# Fitting an antibody to a DUF7710 protein

The target is a bacterial DUF7710 domain-containing protein, possibly just one domain of it. The site approached by the antibody spans strands, loops and helix residues, mixing aromatic side chains with charged ones.

Target sequence: MDYIWIFKGSGKTEFPSAVFSKKSNAIKWIAENELTGVLTKYPIDIPLFEWAIENDYFTPKNELQRNAKAIENFNSAYLEHYHFKKGK

Starting antibody Fv: VH: EVQLVESGGGLVQPGGSLRLSCAASGFTVGDAFIHWVRQSPGKGLEWVARINPAAGTARYADSVKGRFTISADTSKNTAYLQMNSLRAEDTAIYYCSRQQPGRGDALDYWGQGTLVTVSS VL: DIQMTQSPILLSASVGDRVTITCRASQDIYDALAWYQQRTNGSPRLLIYSADDLFSGVPSRFSGSRSGTDFTLTISSLQPEDIADYYCQQNDKLPYTFGAGTKVEIK

In silico complex, binder last:
Amino acid sequence: MDYIWIFKGSGKTEFPSAVFSKKSNAIKWIAENELTGVLTKYPIDIPLFEWAIENDYFTPKNELQRNAKAIENFNSAYLEHYHFKKGK
Amino acid sequence: EVQLVESGGGLVQPGGSLRLSCAASGFTVGDAFIHWVRQSPGKGLEWVARINPAAGTARYADSVKGRFTISADTSKNTAYLQMNSLRAEDTAIYYCSRQQPGRGDALDYWGQGTLVTVSS
Amino acid sequence: DIQMTQSPILLSASVGDRVTITCRASQDIYDALAWYQQRTNGSPRLLIYSADDLFSGVPSRFSGSRSGTDFTLTISSLQPEDIADYYCQQNDKLPYTFGAGTKVEIK
């Protein structure tokens, strides 16, 4: 399964500030600019809702957990991620 | 501190049953996967089963499907492995271990293990 | 099932030596590889996850790397407390599978 790395800064930004195909490039950029935020590994071409069910990270137990709102807002702590403070 | 303690191992005859317990402390079992992994001289380390208590999903190695059942009791912060129809090849040290979110599915903490011996 | 071929089976080295253990997957597992240490009469202990990420509390002399389906655990300067068995494990696809292990000893 192909993955991509997404960096989201620590502020009240709603959008990520960078996307990287290689983790090493993301880490270098974060270090060089002393950035604070979260670097998260996302699967490509599979929505997180489907990815989480397929990997046993999530099982919907009622209709509210399967509706459009649940799907469009879905996130998972099982996404591999790393917290940075001032590049480290 | 994260700790896992297995219990319930022992000597059993072929066809018999045992229930292993994995008592967890320092984290909530409902927030992680719990795995059983066994170790024997003949087969080395062998993954046996996993459960995500929050999702209610369990998976098993083919060698134990239909004979073993993994479960969790979140009120006791404990996971279990019910082993039925035991065979000589099930003889091993059984470890429980944790897979926590966000760390790429690795098994970050292991218990001390409990020995299961299946012999006539 | 994904086969994990680990080498060498036995590695003898002196304190201070650079030690390298290899693990080859029978198919692409991306970075879904972990390394464990097991001392005599002990339980496995996580060292490296996601092929090259050092687990918390593990000494920095341990490192991991990946080239395609070949994975390497390196101990930059072997210490007496590193005498143990070392195992790789893939966690890309069920069933999760382990290498046969490498025994590291001091000569």

However plausible they seem, all structures and binding effects here are computed, not measured. Antibody residues are marked HC (heavy chain) or LC (light chain) and numbered sequentially along each chain. Residues without a chain label belong to the target.

## CDR-L2 and the surface around E80

What happens with LC S to T at position 50, in CDR-L2?

Prediction: The replacement is predicted to weaken binding, so the starting design stays. Serine hydrogen-bonds to E80, and threonine keeps that bond while also resting against the glutamate. Its extra methyl group may be awkward beside a charged side chain, though the contacts show no clear loss.

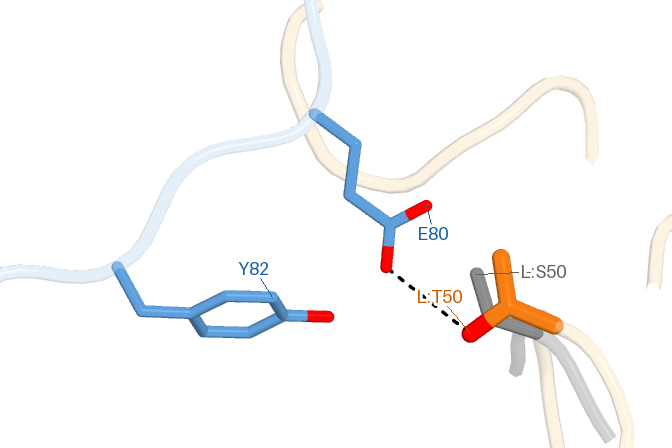
LC S to T at position 50, with the old side chain in gray, the new one in orange, and target E80 and Y82 in blue. Each close-up shows one of several predicted models, with close polar atoms joined by dashes; the discussion ignores those that don't recur across predictions.

How does LC D to S at position 53, in the same loop, fare?

Prediction: It is predicted to stabilize the complex and becomes the best design so far. Aspartate forms a salt bridge with K23 and a hydrogen bond with Y82, but lies near the negative charge of E80. Neutral serine simply hydrogen-bonds to K23. Relief from repulsion probably outweighs what is lost.

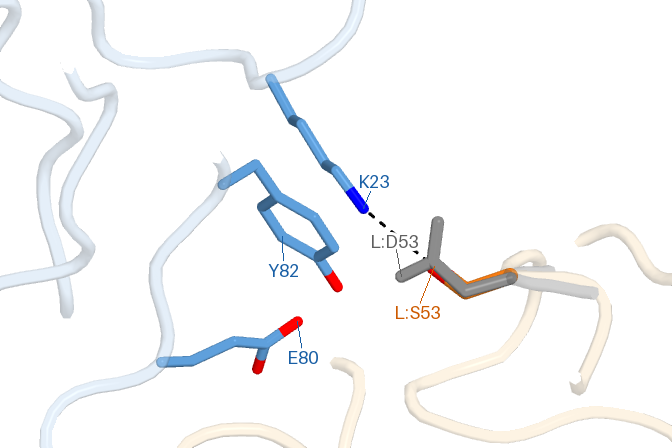
LC D to S at position 53, with target K23, E80 and Y82.

## The contacts with D56 and Y82

What follows from HC R to N at position 59, in CDR-H2?

Prediction: This mutant is far inferior by the score and is dropped. Arginine lies against D56 and forms a salt bridge with it; with asparagine, no reliable bound arrangement emerges. Asparagine is shorter and uncharged, which suggests that reach and positive charge matter here.

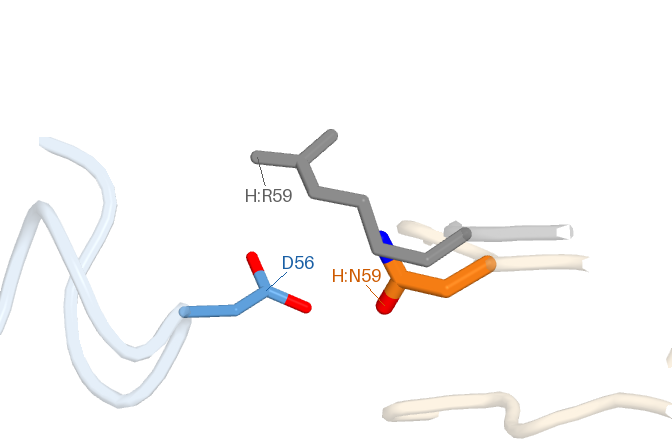
HC R to N at position 59, beside target D56.

What about LC Y to V at position 49, in the framework?

Prediction: Valine is predicted to destabilize the complex greatly, so tyrosine stays. The original ring rests on Y82, whereas the mutant cannot be placed on the target with confidence. A short, branched side chain probably cannot supply the same broad surface.

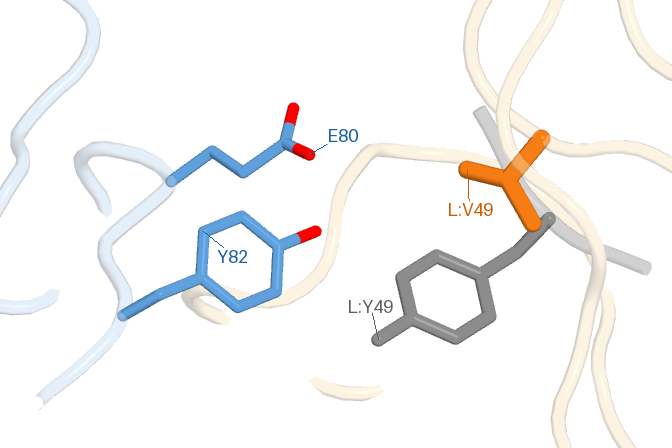
LC Y to V at position 49, near target E80 and Y82.

## The HC loops and the target's N-terminus

What is the effect of HC G to P at position 102 and HC D to G at position 105, both in CDR-H3, with LC Y to S at position 30 in CDR-L1?

Prediction: Together they are predicted to weaken binding sharply, and none is kept. Beforehand, HC G102 makes a backbone-to-backbone hydrogen bond with A77, and HC D105 hydrogen-bonds to Y57. LC Y30 bonds to the M1 backbone and lies against M1 and D2. The mutant's binding geometry is uncertain. Proline restricts the backbone and lacks an amide hydrogen, while the other replacements strip away contacting groups, so any could contribute.

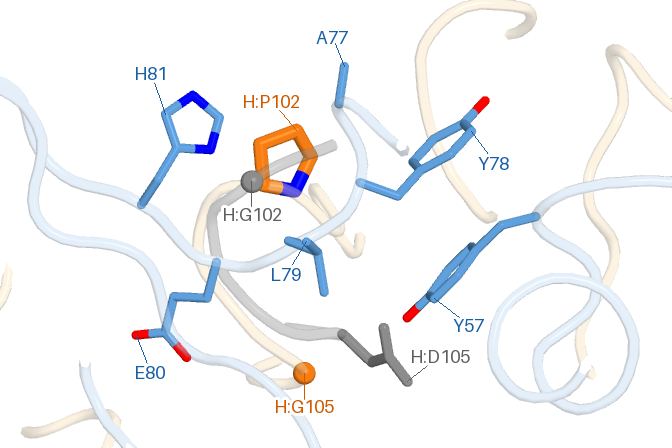
HC G to P at position 102 and D to G at position 105, with target Y57 and A77 through H81.

How does HC A to L at position 55, in CDR-H2, combine with LC Y to G at position 30 and LC D to F at position 31, in CDR-L1?

Prediction: The combination is far inferior by the score and is discarded. HC A55 normally touches F58 and hydrogen-bonds through its backbone to T59. LC D31 forms a salt bridge with K41, although it also sits near E80. No dependable complex is modelled, but losing that bridge and the LC Y30 ring beside M1 may outweigh any relief from repulsion.

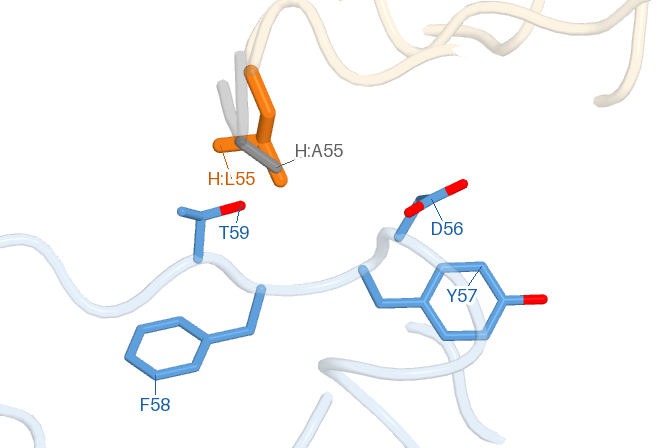
HC A to L at position 55, with target D56, Y57, F58 and T59.

What if CDR-H2 takes HC N to R at position 52 and HC A to K at position 55, alongside LC Y to D at position 30?

Prediction: This mutant is predicted to destabilize the complex severely and is set aside. HC N52 had hydrogen-bonded to the D56 backbone, HC A55 had met F58, and LC Y30 had met M1. All become charged, and the antibody's placement becomes unclear. Burying unpaired charges could be costly, but the individual effects cannot be separated.

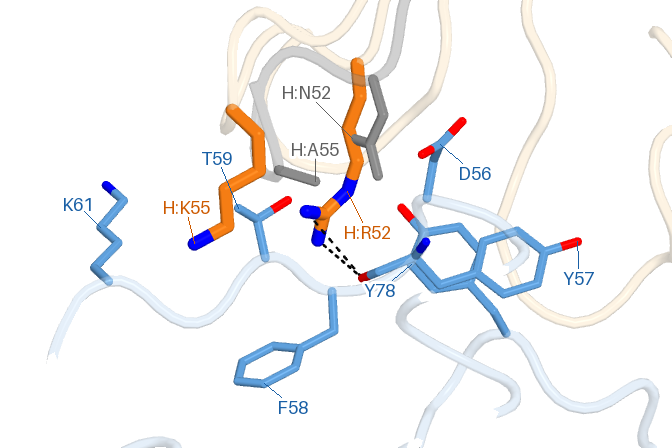
HC N to R at position 52 and A to K at position 55, near target D56, F58, T59 and K61.

What comes of HC T to S at position 28 in CDR-H1, HC T to V at position 57 in CDR-H2, and LC D to K at position 92 in CDR-L3?

Prediction: They are predicted to strengthen binding, and all enter the best design so far. HC position 28 has no lasting target contact either way. HC V57 rests against D56 as threonine did, and LC K92 only grazes M1, as aspartate did. Elsewhere, LC Y30 gains packing against Y3. That aromatic contact may help, but no single replacement can claim the improvement.

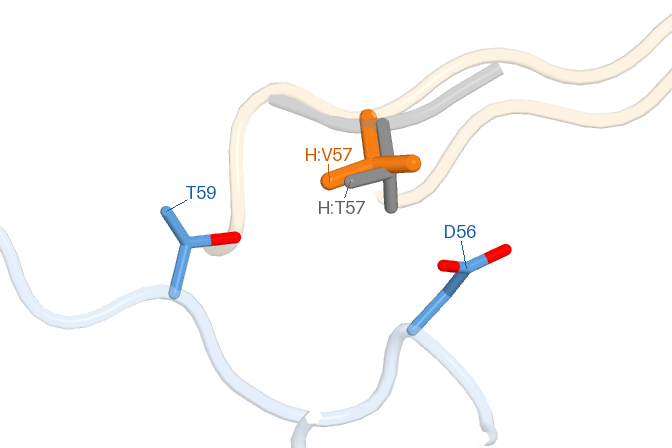
HC T to V at position 57, with target D56 and T59.

## The stretch from Y78 to Y82

How does the design respond to HC D to G at position 31 in CDR-H1, HC A to V at position 55, and LC Y to F at position 49?

Prediction: The mutant is inferior by the score and is not kept. HC position 31 stays at the fringe of Y78. HC V55 still meets F58 but loses the backbone hydrogen bond to T59. LC Y49, which now hydrogen-bonds to Y82, gives way to a ring that only lies against it. Either missing bond could explain the decline.

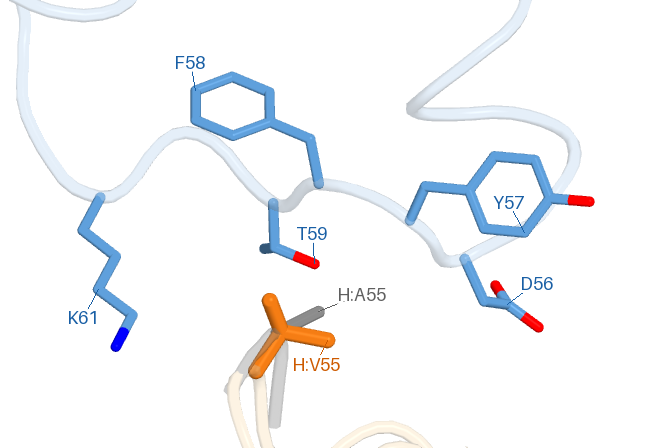
HC A to V at position 55, near target F58, T59 and K61.

What about LC Y to F at position 30, LC Y to L at position 49, and LC S to N at position 50?

Prediction: These are predicted to weaken binding greatly and are rejected. The original residues respectively touch Y3, hydrogen-bond to Y82 and hydrogen-bond to E80. With no trustworthy structure for the mutant, the loss of the tyrosine hydroxyls or of the LC Y49 ring is only a possible cause.

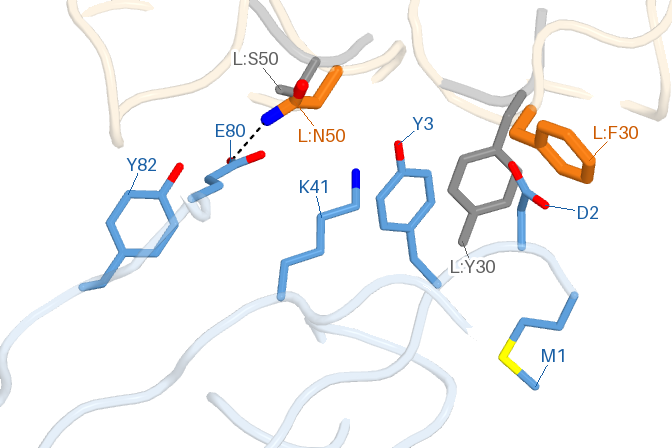
LC Y to F at position 30 and S to N at position 50, with target Y3, K41, E80 and Y82.

What happens when CDR-H3 takes HC Q to M at position 99 and HC R to I at position 103, with LC S to G at position 50?

Prediction: The mutant is superior by the score and becomes the best design so far. HC M99, like glutamine, only brushes Y57 and Y78. HC I103 skims E80, giving up arginine's hydrogen bond to the H81 backbone and its packing with Y82. LC G50 loses the hydrogen bond to E80, and LC Y49 loses its bond to Y82.

The gains lie elsewhere: LC Y30 settles against K41, LC D52 forms a salt bridge with K23, and LC S53 hydrogen-bonds to Y82. Smaller side chains may let the LC seat differently, though the credit belongs to the whole set.

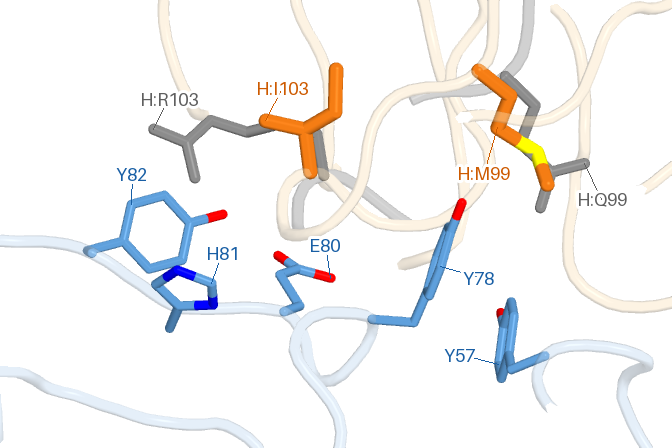
HC R to I at position 103 and Q to M at position 99, with target Y57, Y78, E80, H81 and Y82.

Where do HC P to W at position 101 and HC G to R at position 104, in CDR-H3, lead when joined by LC K to I at position 92?

Prediction: They are predicted to destabilize the complex markedly and are left behind. In the best design so far, HC P101 nestles against A77 and Y78, HC G104 grazes E80, and LC K92 hydrogen-bonds to Y3. The mutant finds no convincing fit. Large side chains may crowd CDR-H3, and isoleucine's side chain cannot hydrogen-bond.

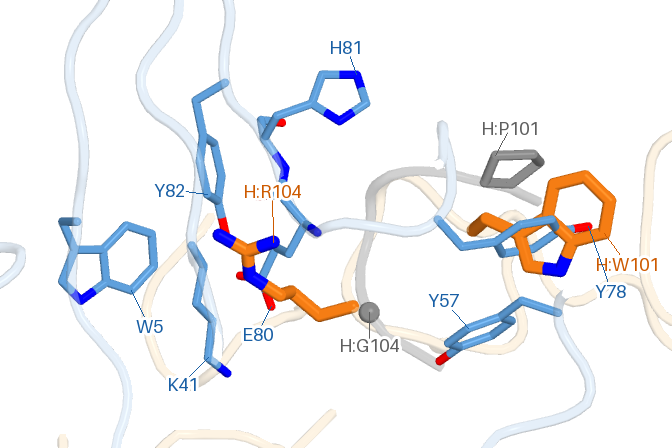
HC P to W at position 101 and G to R at position 104, laid onto the earlier design's pose near target Y57, Y78 and E80.

## CDR-H2 and the LC aromatic contacts

What does HC A to Y at position 55 do alone?

Prediction: Binding is predicted to stay about the same, and alanine is retained. Tyrosine spreads across Y57, F58 and T59, but the backbone hydrogen bond to T59 disappears, as does that from HC A54 to K61. Added packing seems to offset lost bonds. Bulk here is therefore unlikely, by itself, to explain the earlier results.

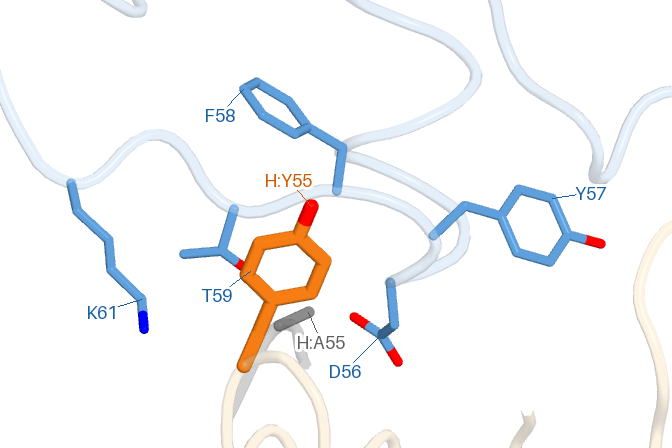
HC A to Y at position 55, with target Y57, F58, T59 and K61.

How about HC A to V at position 32 in CDR-H1, HC R to L at position 59, and LC Y to A at position 30?

Prediction: Far inferior by the score, this mutant is dropped. HC A32 hardly reaches Y78, but HC R59 pairs with D56, and LC Y30 now lies against Y3 and K41 while hydrogen-bonding to W5. The new contacts cannot be assigned reliably. Losing the salt bridge is a likely contributor, given the asparagine result at HC position 59, and losing the ring may add to it.

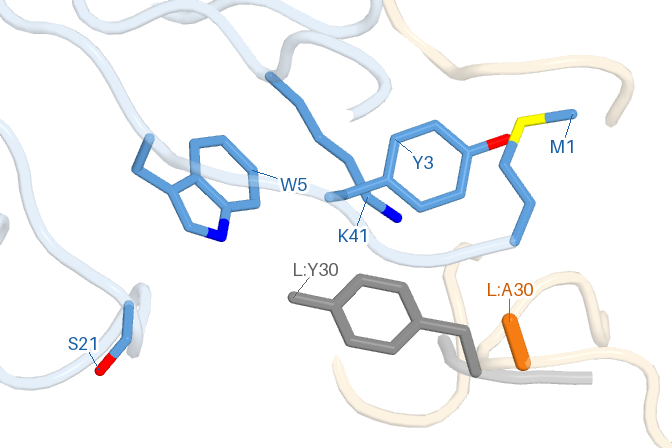
LC Y to A at position 30, with target Y3, W5 and K41.

What results from HC A to K at position 54 in CDR-H2, HC I to L at position 103, and LC Y to S at position 30?

Prediction: The set is predicted to weaken binding greatly and is not adopted. HC K54 preserves the backbone bond to K61. HC L103 loses even the faint contact with E80, and neighbouring HC G102 loses a backbone bond to H81. LC S30 merely brushes D2 and Y3, in place of tyrosine's contacts with Y3, W5 and K41. Both CDR-H3 and CDR-L1 plausibly contribute.

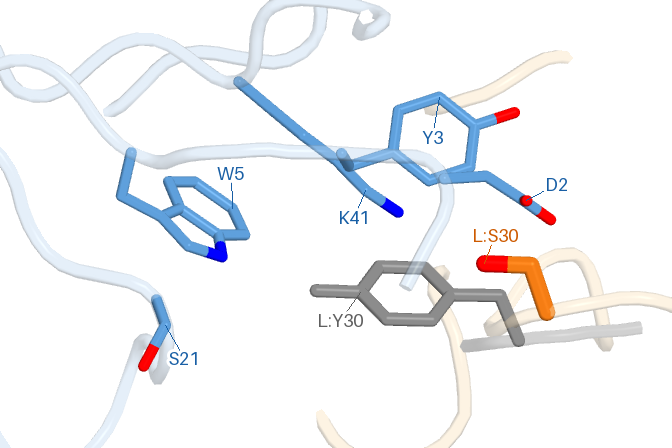
LC Y to S at position 30, with target D2, Y3, W5 and K41.

What do HC A to D at position 32, LC Y to D at position 30, and LC K to E at position 92 do together?

Prediction: They are predicted to destabilize the complex severely, and none carries forward. Acids replace the alanine near Y78, the ring against Y3 and K41, and the lysine bonded to Y3, leaving no well-defined complex. Carboxylates are costly to pull out of water and may suit these aromatic surfaces poorly, even with K41 nearby.

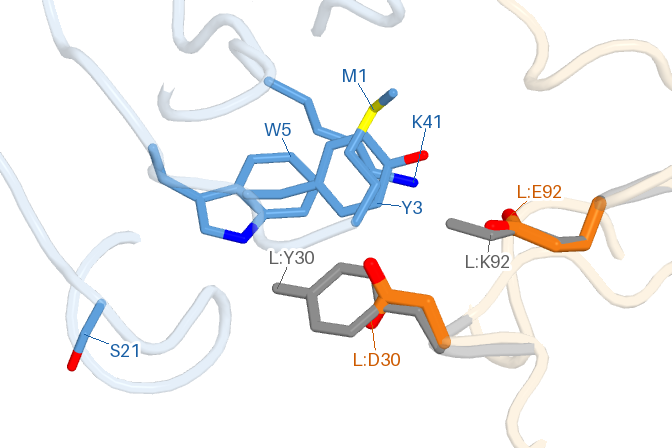
LC Y to D at position 30 and K to E at position 92, laid onto the earlier design's pose near target M1, Y3, W5 and K41.

How do HC I to L at position 103, HC G to F at position 104, and LC Y to S at position 30 fare?

Prediction: This mutant is far inferior by the score and is discarded. Both HC positions originally make only glancing contact with E80, while LC Y30 engages Y3, W5 and K41. How the mutant would sit is unresolved. It lacks that tyrosine, and replacing glycine may also distort CDR-H3.

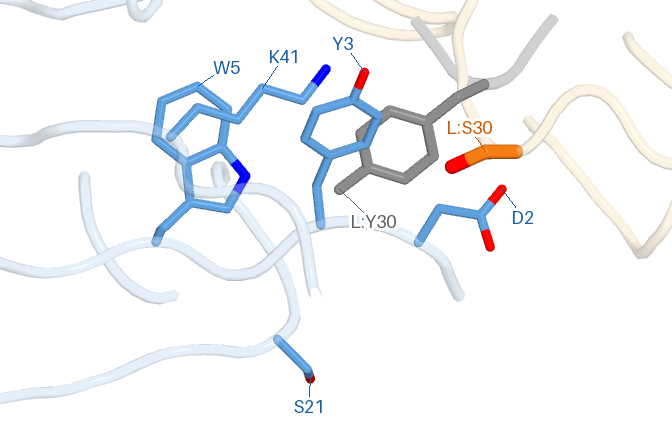
LC Y to S at position 30, near target Y3, W5, S21 and K41.

What is the effect of LC Y to P at framework position 49?

Prediction: Proline is predicted to weaken binding, so tyrosine remains. The aromatic ring leans on Y82, whereas proline makes no sustained target contact. As with valine, the likely cost is lost aromatic packing, and proline may also strain the backbone.

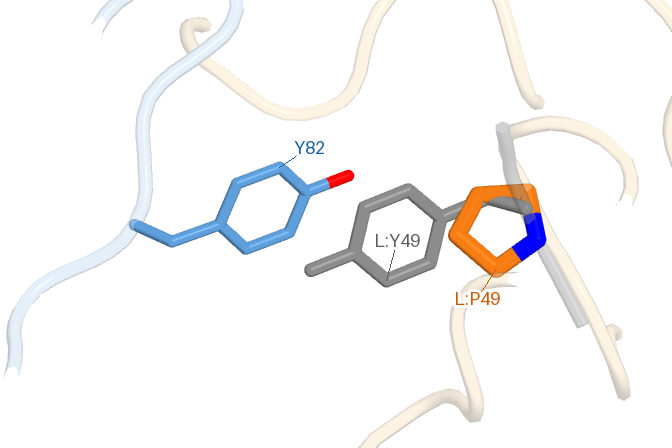
LC Y to P at position 49, beside target Y82.

## The whole interface

The best design overall carries HC S28, V57, M99 and I103, with LC G50, S53 and K92. It is far superior to the start by the score, and its interface is predicted with moderate confidence.

Final sequence: VH: EVQLVESGGGLVQPGGSLRLSCAASGFSVGDAFIHWVRQSPGKGLEWVARINPAAGVARYADSVKGRFTISADTSKNTAYLQMNSLRAEDTAIYYCSRMQPGIGDALDYWGQGTLVTVSS VL: DIQMTQSPILLSASVGDRVTITCRASQDIYDALAWYQQRTNGSPRLLIYGADSLFSGVPSRFSGSRSGTDFTLTISSLQPEDIADYYCQQNKKLPYTFGAGTKVEIK

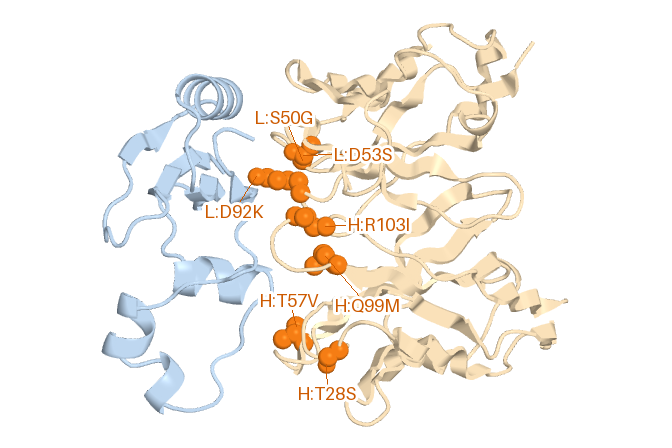
The final complex, with the target in pale blue, the antibody in pale orange, and side chains that differ from the start as orange spheres.

What does this target want from a binder? Around D56, the predictions favor long, positive side chains: HC R59 and the untested HC R50 form salt bridges there, while HC N52 bonds to the backbone. HC F33 and P101 cover Y78, HC D105 bonds to Y57, and small residues at HC positions 54, 55 and 102 make backbone hydrogen bonds.

On the LC, the predictions favor tyrosine at position 49 against Y82 and neutral serine at position 53, with LC D31 and D52 pairing with the target's K41 and K23. They also point to a very small residue at LC position 50, lysine at LC position 92, and LC Y30 against Y3, W5 and K41. Every mutant lacking that tyrosine is predicted to bind far more weakly, although it is never replaced alone.

The predictions argue against an acid at LC position 53 near E80, against removing the HC R59 charge or the LC tyrosines, and, less certainly, against bulky residues at HC positions 101 and 104. Extra packing offers no predicted gain where it costs the CDR-H2 backbone its hydrogen bonds.